# Mutating an antibody against a MoaD/ThiS family protein

Let us begin with the surface that our antibody Fv covered. The target, a MoaD/ThiS family protein from Thermoprotei, presented a short helix with an exposed leucine, a hydrophobic patch on its strands, and loops mixing polar and greasy side chains. Every structure and binding effect here was computed, and none was measured at the bench.

Here is the target: MNNFIKIKVRYLGSLSIEITSEEEYTFDQEISLRDLLKKLLERHEKLERVISSKGDLKPGYMMFINEIDYQLIGLDYVFKESSEIVIMPISHGGDI

And here is the starting antibody: VH: QVQLQESGPGLVKPSETLSLTCSISGVSVSRYALSWIRQSPGKGLEWIGYITRSETTYYNPSLKSRLTISVDTSKNQFSLKITSVTAADTAVYYCASYYYVNNKLYVYWGQGTPVTVSS VL: EIVLTQSPATLSVSPGGRASLSCRASQSNVRSFSWYQQKPGQAPRLVIYGSSRLATDISPRFSGSRSGTDFNLTISRMQSGDFAVYFCQQLYSNVFTFGQGTKLEIK

Here is the predicted structure of the unmutated complex.
Amino acid sequence: MNNFIKIKVRYLGSLSIEITSEEEYTFDQEISLRDLLKKLLERHEKLERVISSKGDLKPGYMMFINEIDYQLIGLDYVFKESSEIVIMPISHGGDI
Amino acid sequence: QVQLQESGPGLVKPSETLSLTCSISGVSVSRYALSWIRQSPGKGLEWIGYITRSETTYYNPSLKSRLTISVDTSKNQFSLKITSVTAADTAVYYCASYYYVNNKLYVYWGQGTPVTVSS
Amino acid sequence: EIVLTQSPATLSVSPGGRASLSCRASQSNVRSFSWYQQKPGQAPRLVIYGSSRLATDISPRFSGSRSGTDFNLTISRMQSGDFAVYFCQQLYSNVFTFGQGTKLEIK
């Protein structure tokens, strides 16, 4: 029962103001990237312009899992260890 | 033990269509995203496009109007077509696949296949 | 569009020495950044991804870093197998871009 997966979600650019700058989720079992995105949408209704009801990213936004573009990873990826997710609008500059 | 192999004609006439395939062995294509990249002395490495695990395609904007990238899961193959080729399309063509597991990214490249566009 | 400018074009280093290669992005929004090594007659090979993460089977003598729009690859204690051409690569807005390469040769 102590094998929790922690996923930190950072929102950059306008999303940091509209949603929050960051948040953390803890799971006691495995979760897919698709299901994580659905949970973000459940928690933040303002994310409906960013995340589809099917758990995919809408056009105009980028997402990185441990600094890797999610498109190279795939939505059916199952998190096996604690990770960091960054979500940002395409027009946003870097976090520095 | 993932292995990629490009195949297709080495010589293509101007204005015709370049067609290449990339075969993957050792794993199913459905678990991988894949890029096509080409390399020439004049342009260095040039990304052509990629196809995601969900079969969504993204193309280099400078080539987009001439490109088709597709996957055939039953043959475990990816395909590239470039229409209306010119001498500028002469290059070594690579496929590269991406696999993320245990917080590590693996990138596998084929050995490359040279293509010459010549009249 | 994002341009990656590599410098120097050629770098001469003695065996056992230290190499420092630079790649500068034209925009600050680059977040997915990699380095590839290519030897003559071979396909490129991933060395660094995520700006600083070491690829599988790559010696920890390789190190990547980011400062703003500047991305650096450092190789310590150069070995014969490290002399190659190095390309930086980024992914932004579903478009990959490569730098023009830095040739790392024996001094």
């Amino acid at each position: 029962m102590n094998n929790f997966i922690k996923i930190k979600v950072r929102y950059l650019g306008s999303l940091s103001i509209e949603i929050t700058s960051e948040e953390e989720y803890t799971f006691d079992q495995e979760i897919s990237l698709r299901d994580l995105l659905k949970k973000l949408l459940e928690r933040h209704e303002k994310l409906e312009r960013v995340i589809s009801s099917k758990g995919d990213l809408k056009p105009g936004y980028m997402m990185f899992i441990n600094e890797i573009d999610y498109q190279l990873i795939g939505l059916d990826y199952v998190f096996k260890e604690s990770s960091e997710i960054v979500i940002m609008p395409i027009s946003h500059g870097g976090d520095i | 033990q993932v292995q990629l192999q490009e195949s297709g004609p080495g010589l293509v006439k101007p204005s015709e269509t370049l067609s290449l395939t990339c075969s993957i062995s050792g794993v199913s294509v459905s678990r991988y995203a894949l890029s096509w990249i080409r390399q020439s002395p004049g342009k260095g490495l040039e990304w052509i496009g990629y196809i995601t695990r969900s079969e969504t395609t993204y193309y280099n904007p400078s080539l987009k109007s001439r490109l088709t990238i597709s996957v055939d899961t039953s043959k475990n193959q990816f395909s590239l077509k470039i229409t209306s080729v010119t001498a500028a399309d002469t290059a070594v063509y690579y496929c590269a696949s991406y696999y993320y597991v245990n917080n590590k990214l693996y990138v596998y490249w084929g050995q490359g296949t040279p293509v010459t566009v010549s009249s | 569009e994002i341009v990656l400018t590599q410098s120097p074009a050629t770098l001469s280093v003695s065996p056992g020495g230290r190499a420092s290669l630079s790649c500068r992005a034209s925009q600050s929004n680059v977040r997915s950044f990699s380095w590839y090594q290519q030897k003559p007659g071979q396909a490129p090979r991933l060395v660094i991804y995520g700006s600083s993460r070491l690829a599988t089977d790559i010696s920890p003598r390789f190190s990547g870093s980011r400062s703003g729009t500047d991305f650096n690859l450092t190789i310590s204690r150069m070995q014969s197998g490290d002399f190659a051409v190095y390309f930086c690569q980024q992914l932004y807005s579903n478009v990959f871009t490569f730098g023009q390469g830095t040739k790392l040769e024996i001094k």

I will label antibody residues HC or LC, for heavy or light chain, numbered sequentially along each; unlabelled residues are the target's. At the outset, HC A33, HC Y98, LC L91 and LC F96 surrounded L72, while the light chain also reached across M62, F64 and I68. Each mutant was compared with the parent sequence, meaning the best design up to that point.

## LC N29→D and LC S51→Y

The predicted effect of LC N29→D with LC S51→Y was highly unfavorable for binding. The asparagine had grazed H92, G93 and G94, and the serine had grazed E67. The mutant could not be placed reliably, so the added charge and added bulk were both suspects.

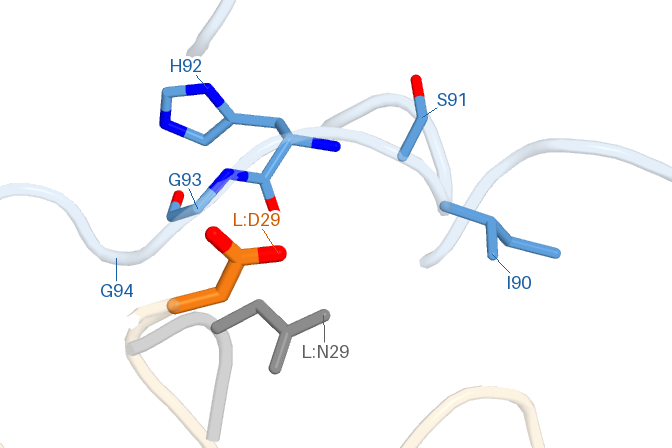
LC N29→D overlaid on the parent pose near H92, G93 and G94, with the old side chain gray, the new one orange and target residues blue. These views use one predicted model apiece and draw its polar contacts as dashes; the text follows the consensus of the predictions, so the two can differ.

## HC Y98→E and HC N103→R

The computed outcome of HC Y98→E with HC N103→R was a large loss of binding. The tyrosine had rested against L72, and the asparagine had hydrogen-bonded to N66 and E81. No dependable pose emerged, although a charge beside leucine would plausibly be costly.

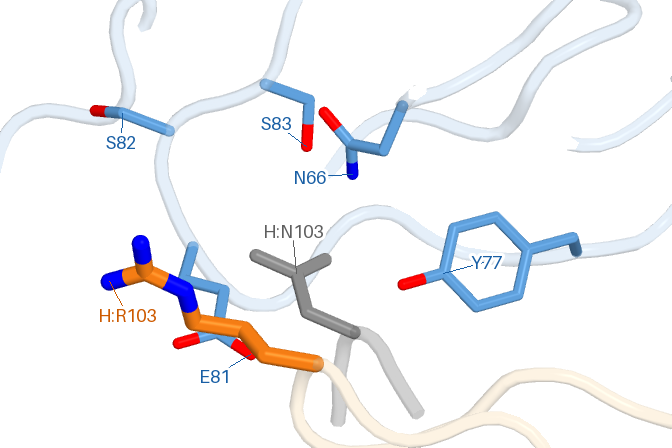
HC N103→R overlaid on the parent pose near N66, Y77 and E81.

## HC N103→R and LC L91→N

Swapping in HC N103→R and LC L91→N left a much weaker predicted binder, with no clear placement. The leucine had touched D69 and L72. Arginine might look attractive near acidic E81, but it never appeared alone, so its own effect remained unknown.

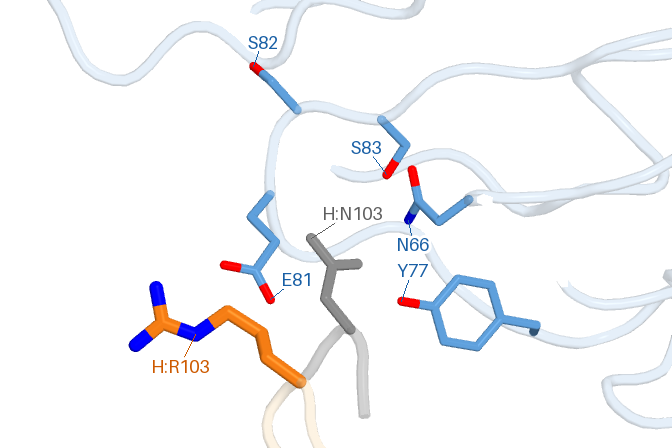
HC N103→R on the parent pose, beside N66, E81 and S82.

## LC S93→D

With LC S93→D, binding was predicted to be tighter than in the parent sequence. Serine and aspartate both lay against I90, so the contacts did not explain the gain. This mutant became the parent sequence.

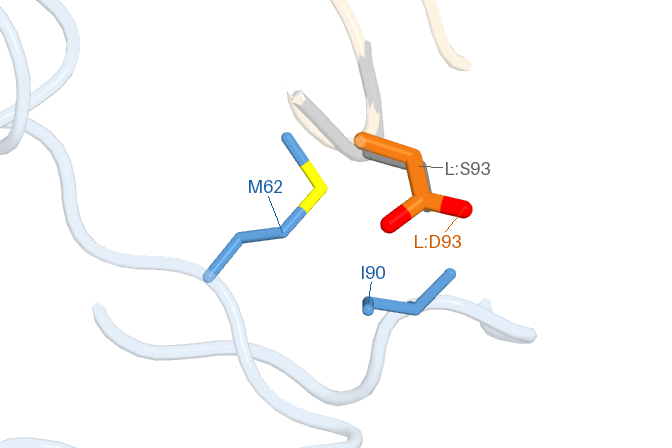
LC S93→D with M62 and I90.

## HC Y58→N and LC L91→D

HC Y58→N with LC L91→D was modelled as very unfavorable for binding. The tyrosine had packed against Q71 and hydrogen-bonded to it, while the leucine had met D69 and L72. Aspartate might have repelled D69, but with two mutations and no trustworthy pose, that remained a guess.

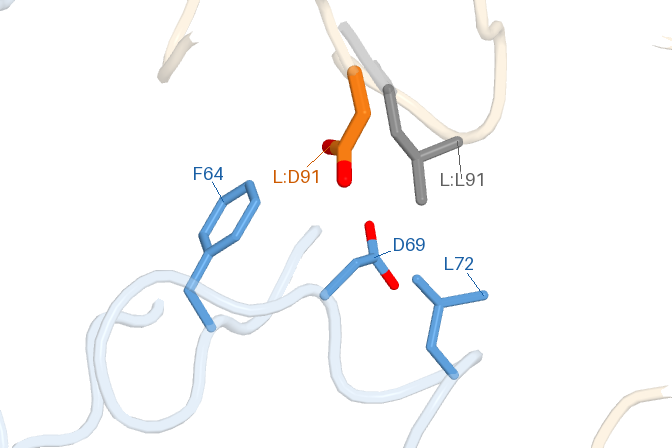
LC L91→D overlaid on the parent pose near F64, D69 and L72.

## LC R53→H and LC Y92→R

LC R53→H with LC Y92→R brought a large predicted loss of binding. Histidine traded a contact with N66 for packing and a hydrogen bond at E67. The new arginine found no steady partner, whereas tyrosine had held M62 and the I90 backbone. Some heavy-chain contacts with Q71 and L72 also vanished.

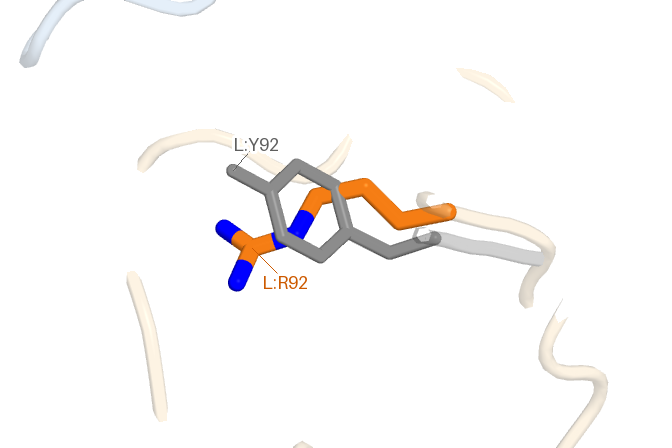
LC Y92→R, with the parent overlaid on the mutant's pose.

## LC Y49→F

Introducing LC Y49→F made the antibody a far weaker predicted binder. This framework tyrosine had leaned on I68, and removing just its hydroxyl left no convincing pose. That packing contact alone did not explain so large an effect.

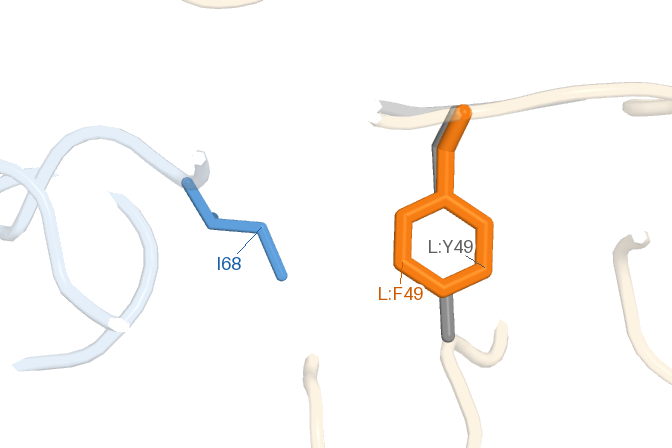
LC Y49→F overlaid on the parent pose beside I68.

## LC Y92→L

The LC Y92→L mutant was expected to bind much more loosely than the parent sequence. Leucine kept the M62 contact but lost the hydrogen bond to the I90 backbone. Notice that arginine had lost it too, suggesting that this position needed tyrosine's polar tip as well as its ring.

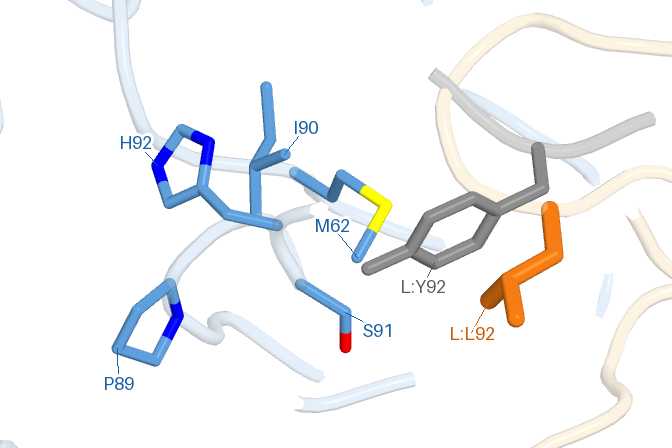
LC Y92→L with M62, I90 and S91.

## HC Y32→H and LC R31→Y

The computed effect of HC Y32→H with LC R31→Y was favorable for binding, and both entered the parent sequence. HC position 32 made no steady contact either way. LC Y31 kept the arginine's contacts with F64, M88 and I96 and added L12, plausibly because a ring suited that hydrophobic patch. Meanwhile, HC R53 gained a backbone hydrogen bond with Q71 and a salt bridge with D76. Neither mutation could be credited separately.

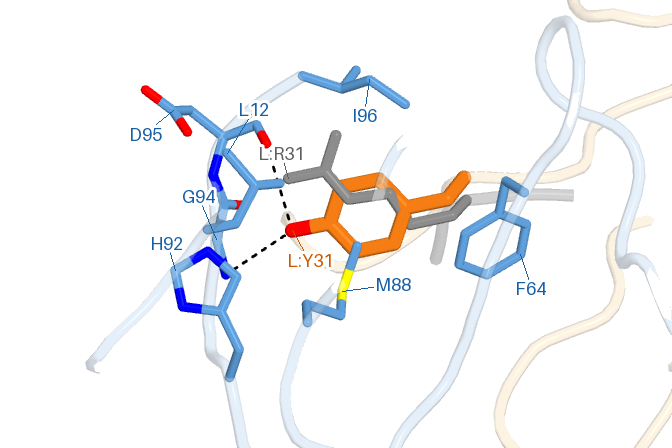
LC R31→Y with L12, F64, M88 and I96.

## HC Y98→R

The outcome of HC Y98→R was a predicted loss of binding. Packing against L72 gave way to a hydrogen bond with its backbone, and the pose shifted. HC A33 and HC Y50 also let go of L72, and new contacts elsewhere apparently did not compensate.

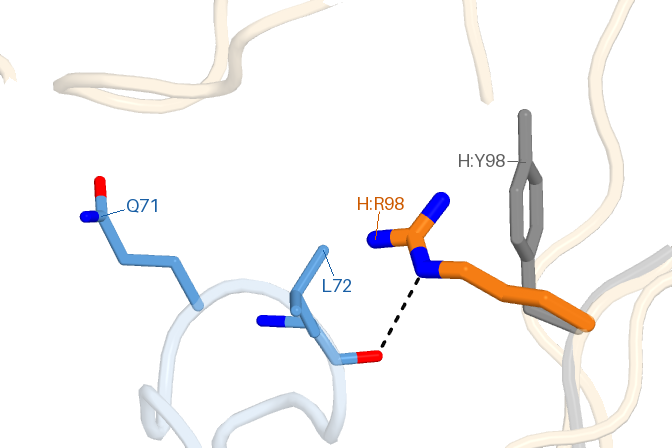
HC Y98→R near Q71 and L72, with the parent overlaid on the mutant's pose.

## LC F33→L and LC N94→D

Swapping in LC F33→L and LC N94→D left a much weaker modelled binder. The first removed a glancing contact with E67, while the second preserved a hydrogen bond to Q71. Contacts elsewhere came and went, including the loss of HC R53's bond to Q71, but no single cause stood out.

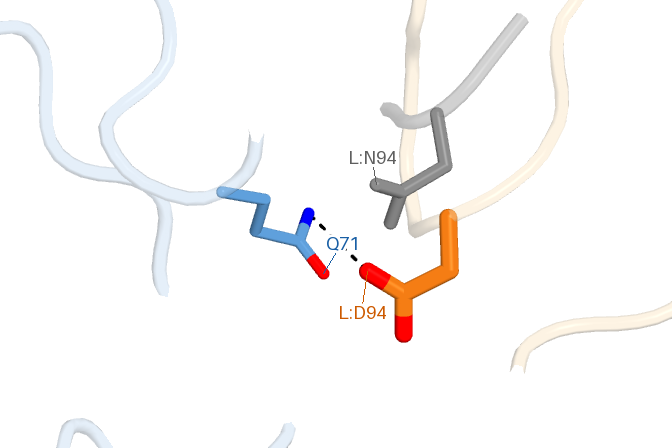
LC N94→D beside Q71.

## LC S32→T

With LC S32→T, predicted binding was tighter than in the parent sequence. Serine had sat against F64; threonine instead hydrogen-bonded to the E67 backbone, and LC Y92 gained a bond to the S91 backbone. Perhaps the extra methyl group helped orient the hydroxyl. This mutation was carried forward.

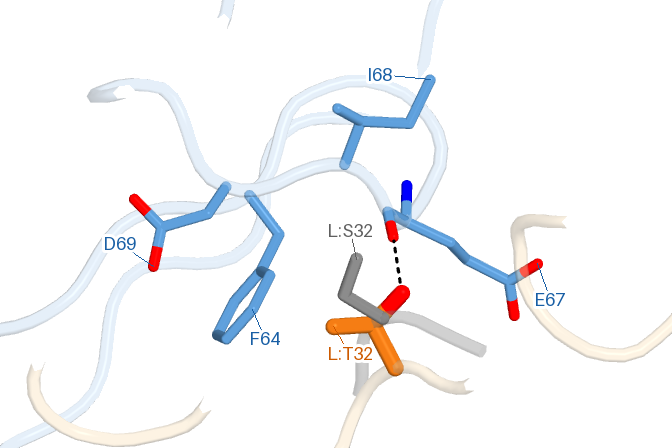
LC S32→T with F64, E67, I68 and D69.

## HC Y50→W and LC Y49→L

HC Y50→W with LC Y49→L was computed to be about neutral for binding, and was not kept. Tryptophan retained L72 and added Q71, while leucine still met I68. So tyrosine was replaceable at LC position 49 in this pairing, which left the phenylalanine result puzzling.

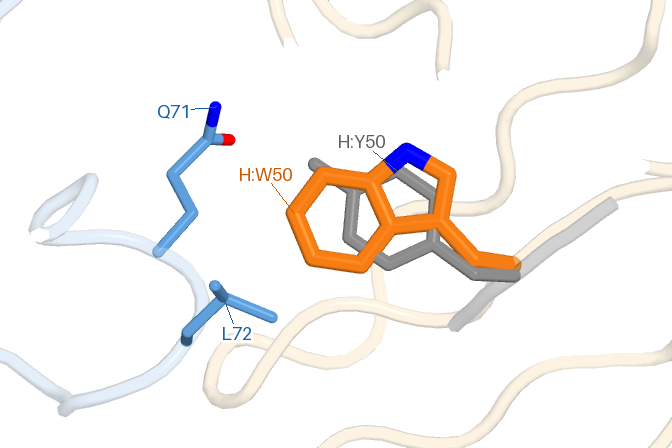
HC Y50→W with Q71 and L72.

## LC N29→D

LC N29→D alone produced a large predicted loss of binding. In this parent sequence, the asparagine hydrogen-bonded to the S91 backbone; the mutant had no reliable pose. Aspartate lacks the amide's hydrogen-bond donor and adds a charge, either of which might also have hurt the earlier double mutant.

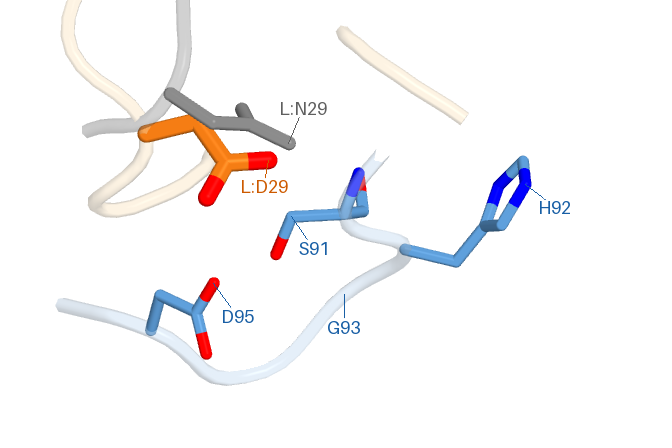
LC N29→D overlaid on the parent pose near S91, H92 and D95.

## HC V101→E

Introducing HC V101→E left about as good a predicted binder, and the parent sequence stayed. Valine had only brushed Y77, and glutamate made no lasting contact, as might be expected at a tolerant edge of the interface.

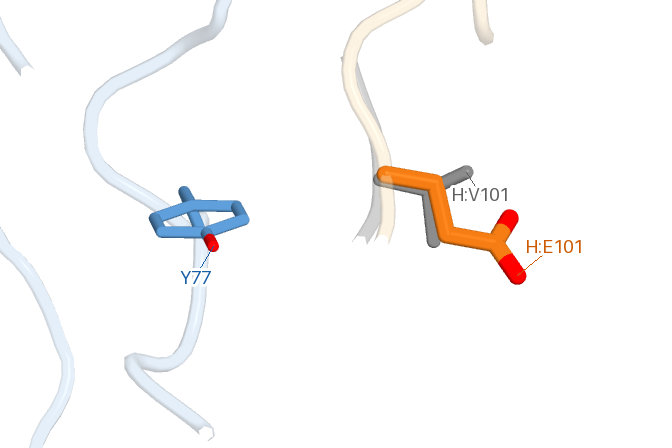
HC V101→E near Y77.

## LC G50→R and LC N94→L

With LC G50→R and LC N94→L, binding was expected to be far looser. The original residues had just skimmed E67 and Q71, respectively. Arginine now reached F64, G94 and I96, and leucine engaged Q71, but in a different pose. Possibly the original arrangement had no room for these side chains.

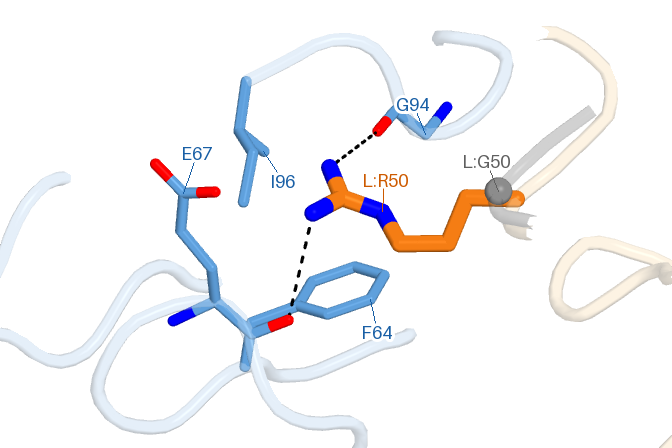
LC G50→R near F64, E67, G94 and I96, with the parent overlaid on the mutant's pose.

## HC Y98→N and LC F96→Y

The modelled effect of HC Y98→N with LC F96→Y was strongly unfavorable for binding. Asparagine hardly reached L72, where tyrosine had packed, and LC position 96 remained marginal. The salt bridge from HC R53 to D76 also disappeared. Poorer coverage of L72 probably contributed.

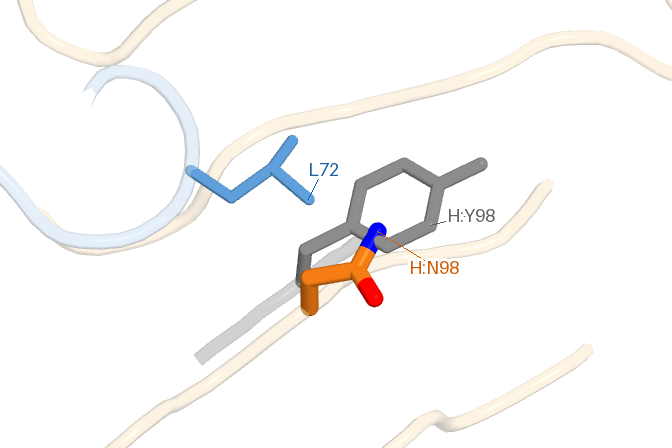
HC Y98→N beside L72.

## What this target asked of a binder

The best design carried HC Y32→H, LC R31→Y, LC S32→T and LC S93→D. It had a confidently modelled interface and was predicted to bind far better than the starting antibody.

Here is its sequence: VH: QVQLQESGPGLVKPSETLSLTCSISGVSVSRHALSWIRQSPGKGLEWIGYITRSETTYYNPSLKSRLTISVDTSKNQFSLKITSVTAADTAVYYCASYYYVNNKLYVYWGQGTPVTVSS VL: EIVLTQSPATLSVSPGGRASLSCRASQSNVYTFSWYQQKPGQAPRLVIYGSSRLATDISPRFSGSRSGTDFNLTISRMQSGDFAVYFCQQLYDNVFTFGQGTKLEIK

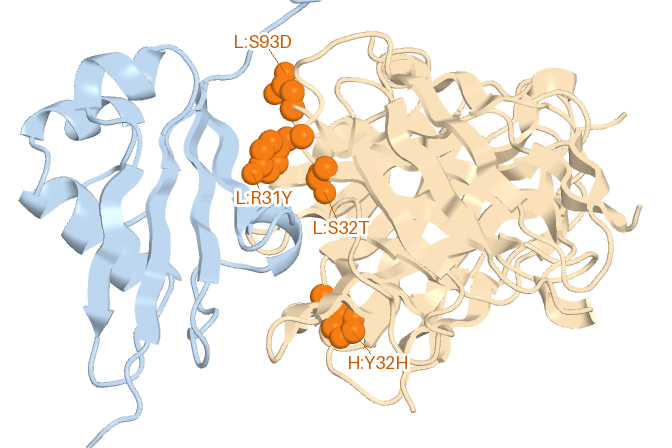
The final complex, with the target pale blue, the antibody pale orange and side chains that differ from the start as orange spheres.

So what should you take away? The predictions favored hydrophobic cover for L72, supplied by HC A33, an aromatic ring at HC position 50, HC Y98 and LC L91. On the strands, the favored design put LC Y31 against L12, F64 and M88, and LC Y92 against M62, while HC Y100 and LC Y49 covered I68.

Around that packing, the predictions favored polar side chains that reached the target's backbone: LC T32 at E67, and LC N29 and LC Y92 at S91. They also preferred aspartate to serine at LC position 93. HC R53 paired with D76, and the amide of HC N103 sat among hydrogen bonds to N66, Y77 and E81.

They disfavored mutants with charged or small polar replacements around L72, aspartate at LC position 29, phenylalanine at LC position 49, or a replacement for LC Y92. And where new contacts came with a changed pose, predicted binding was weaker.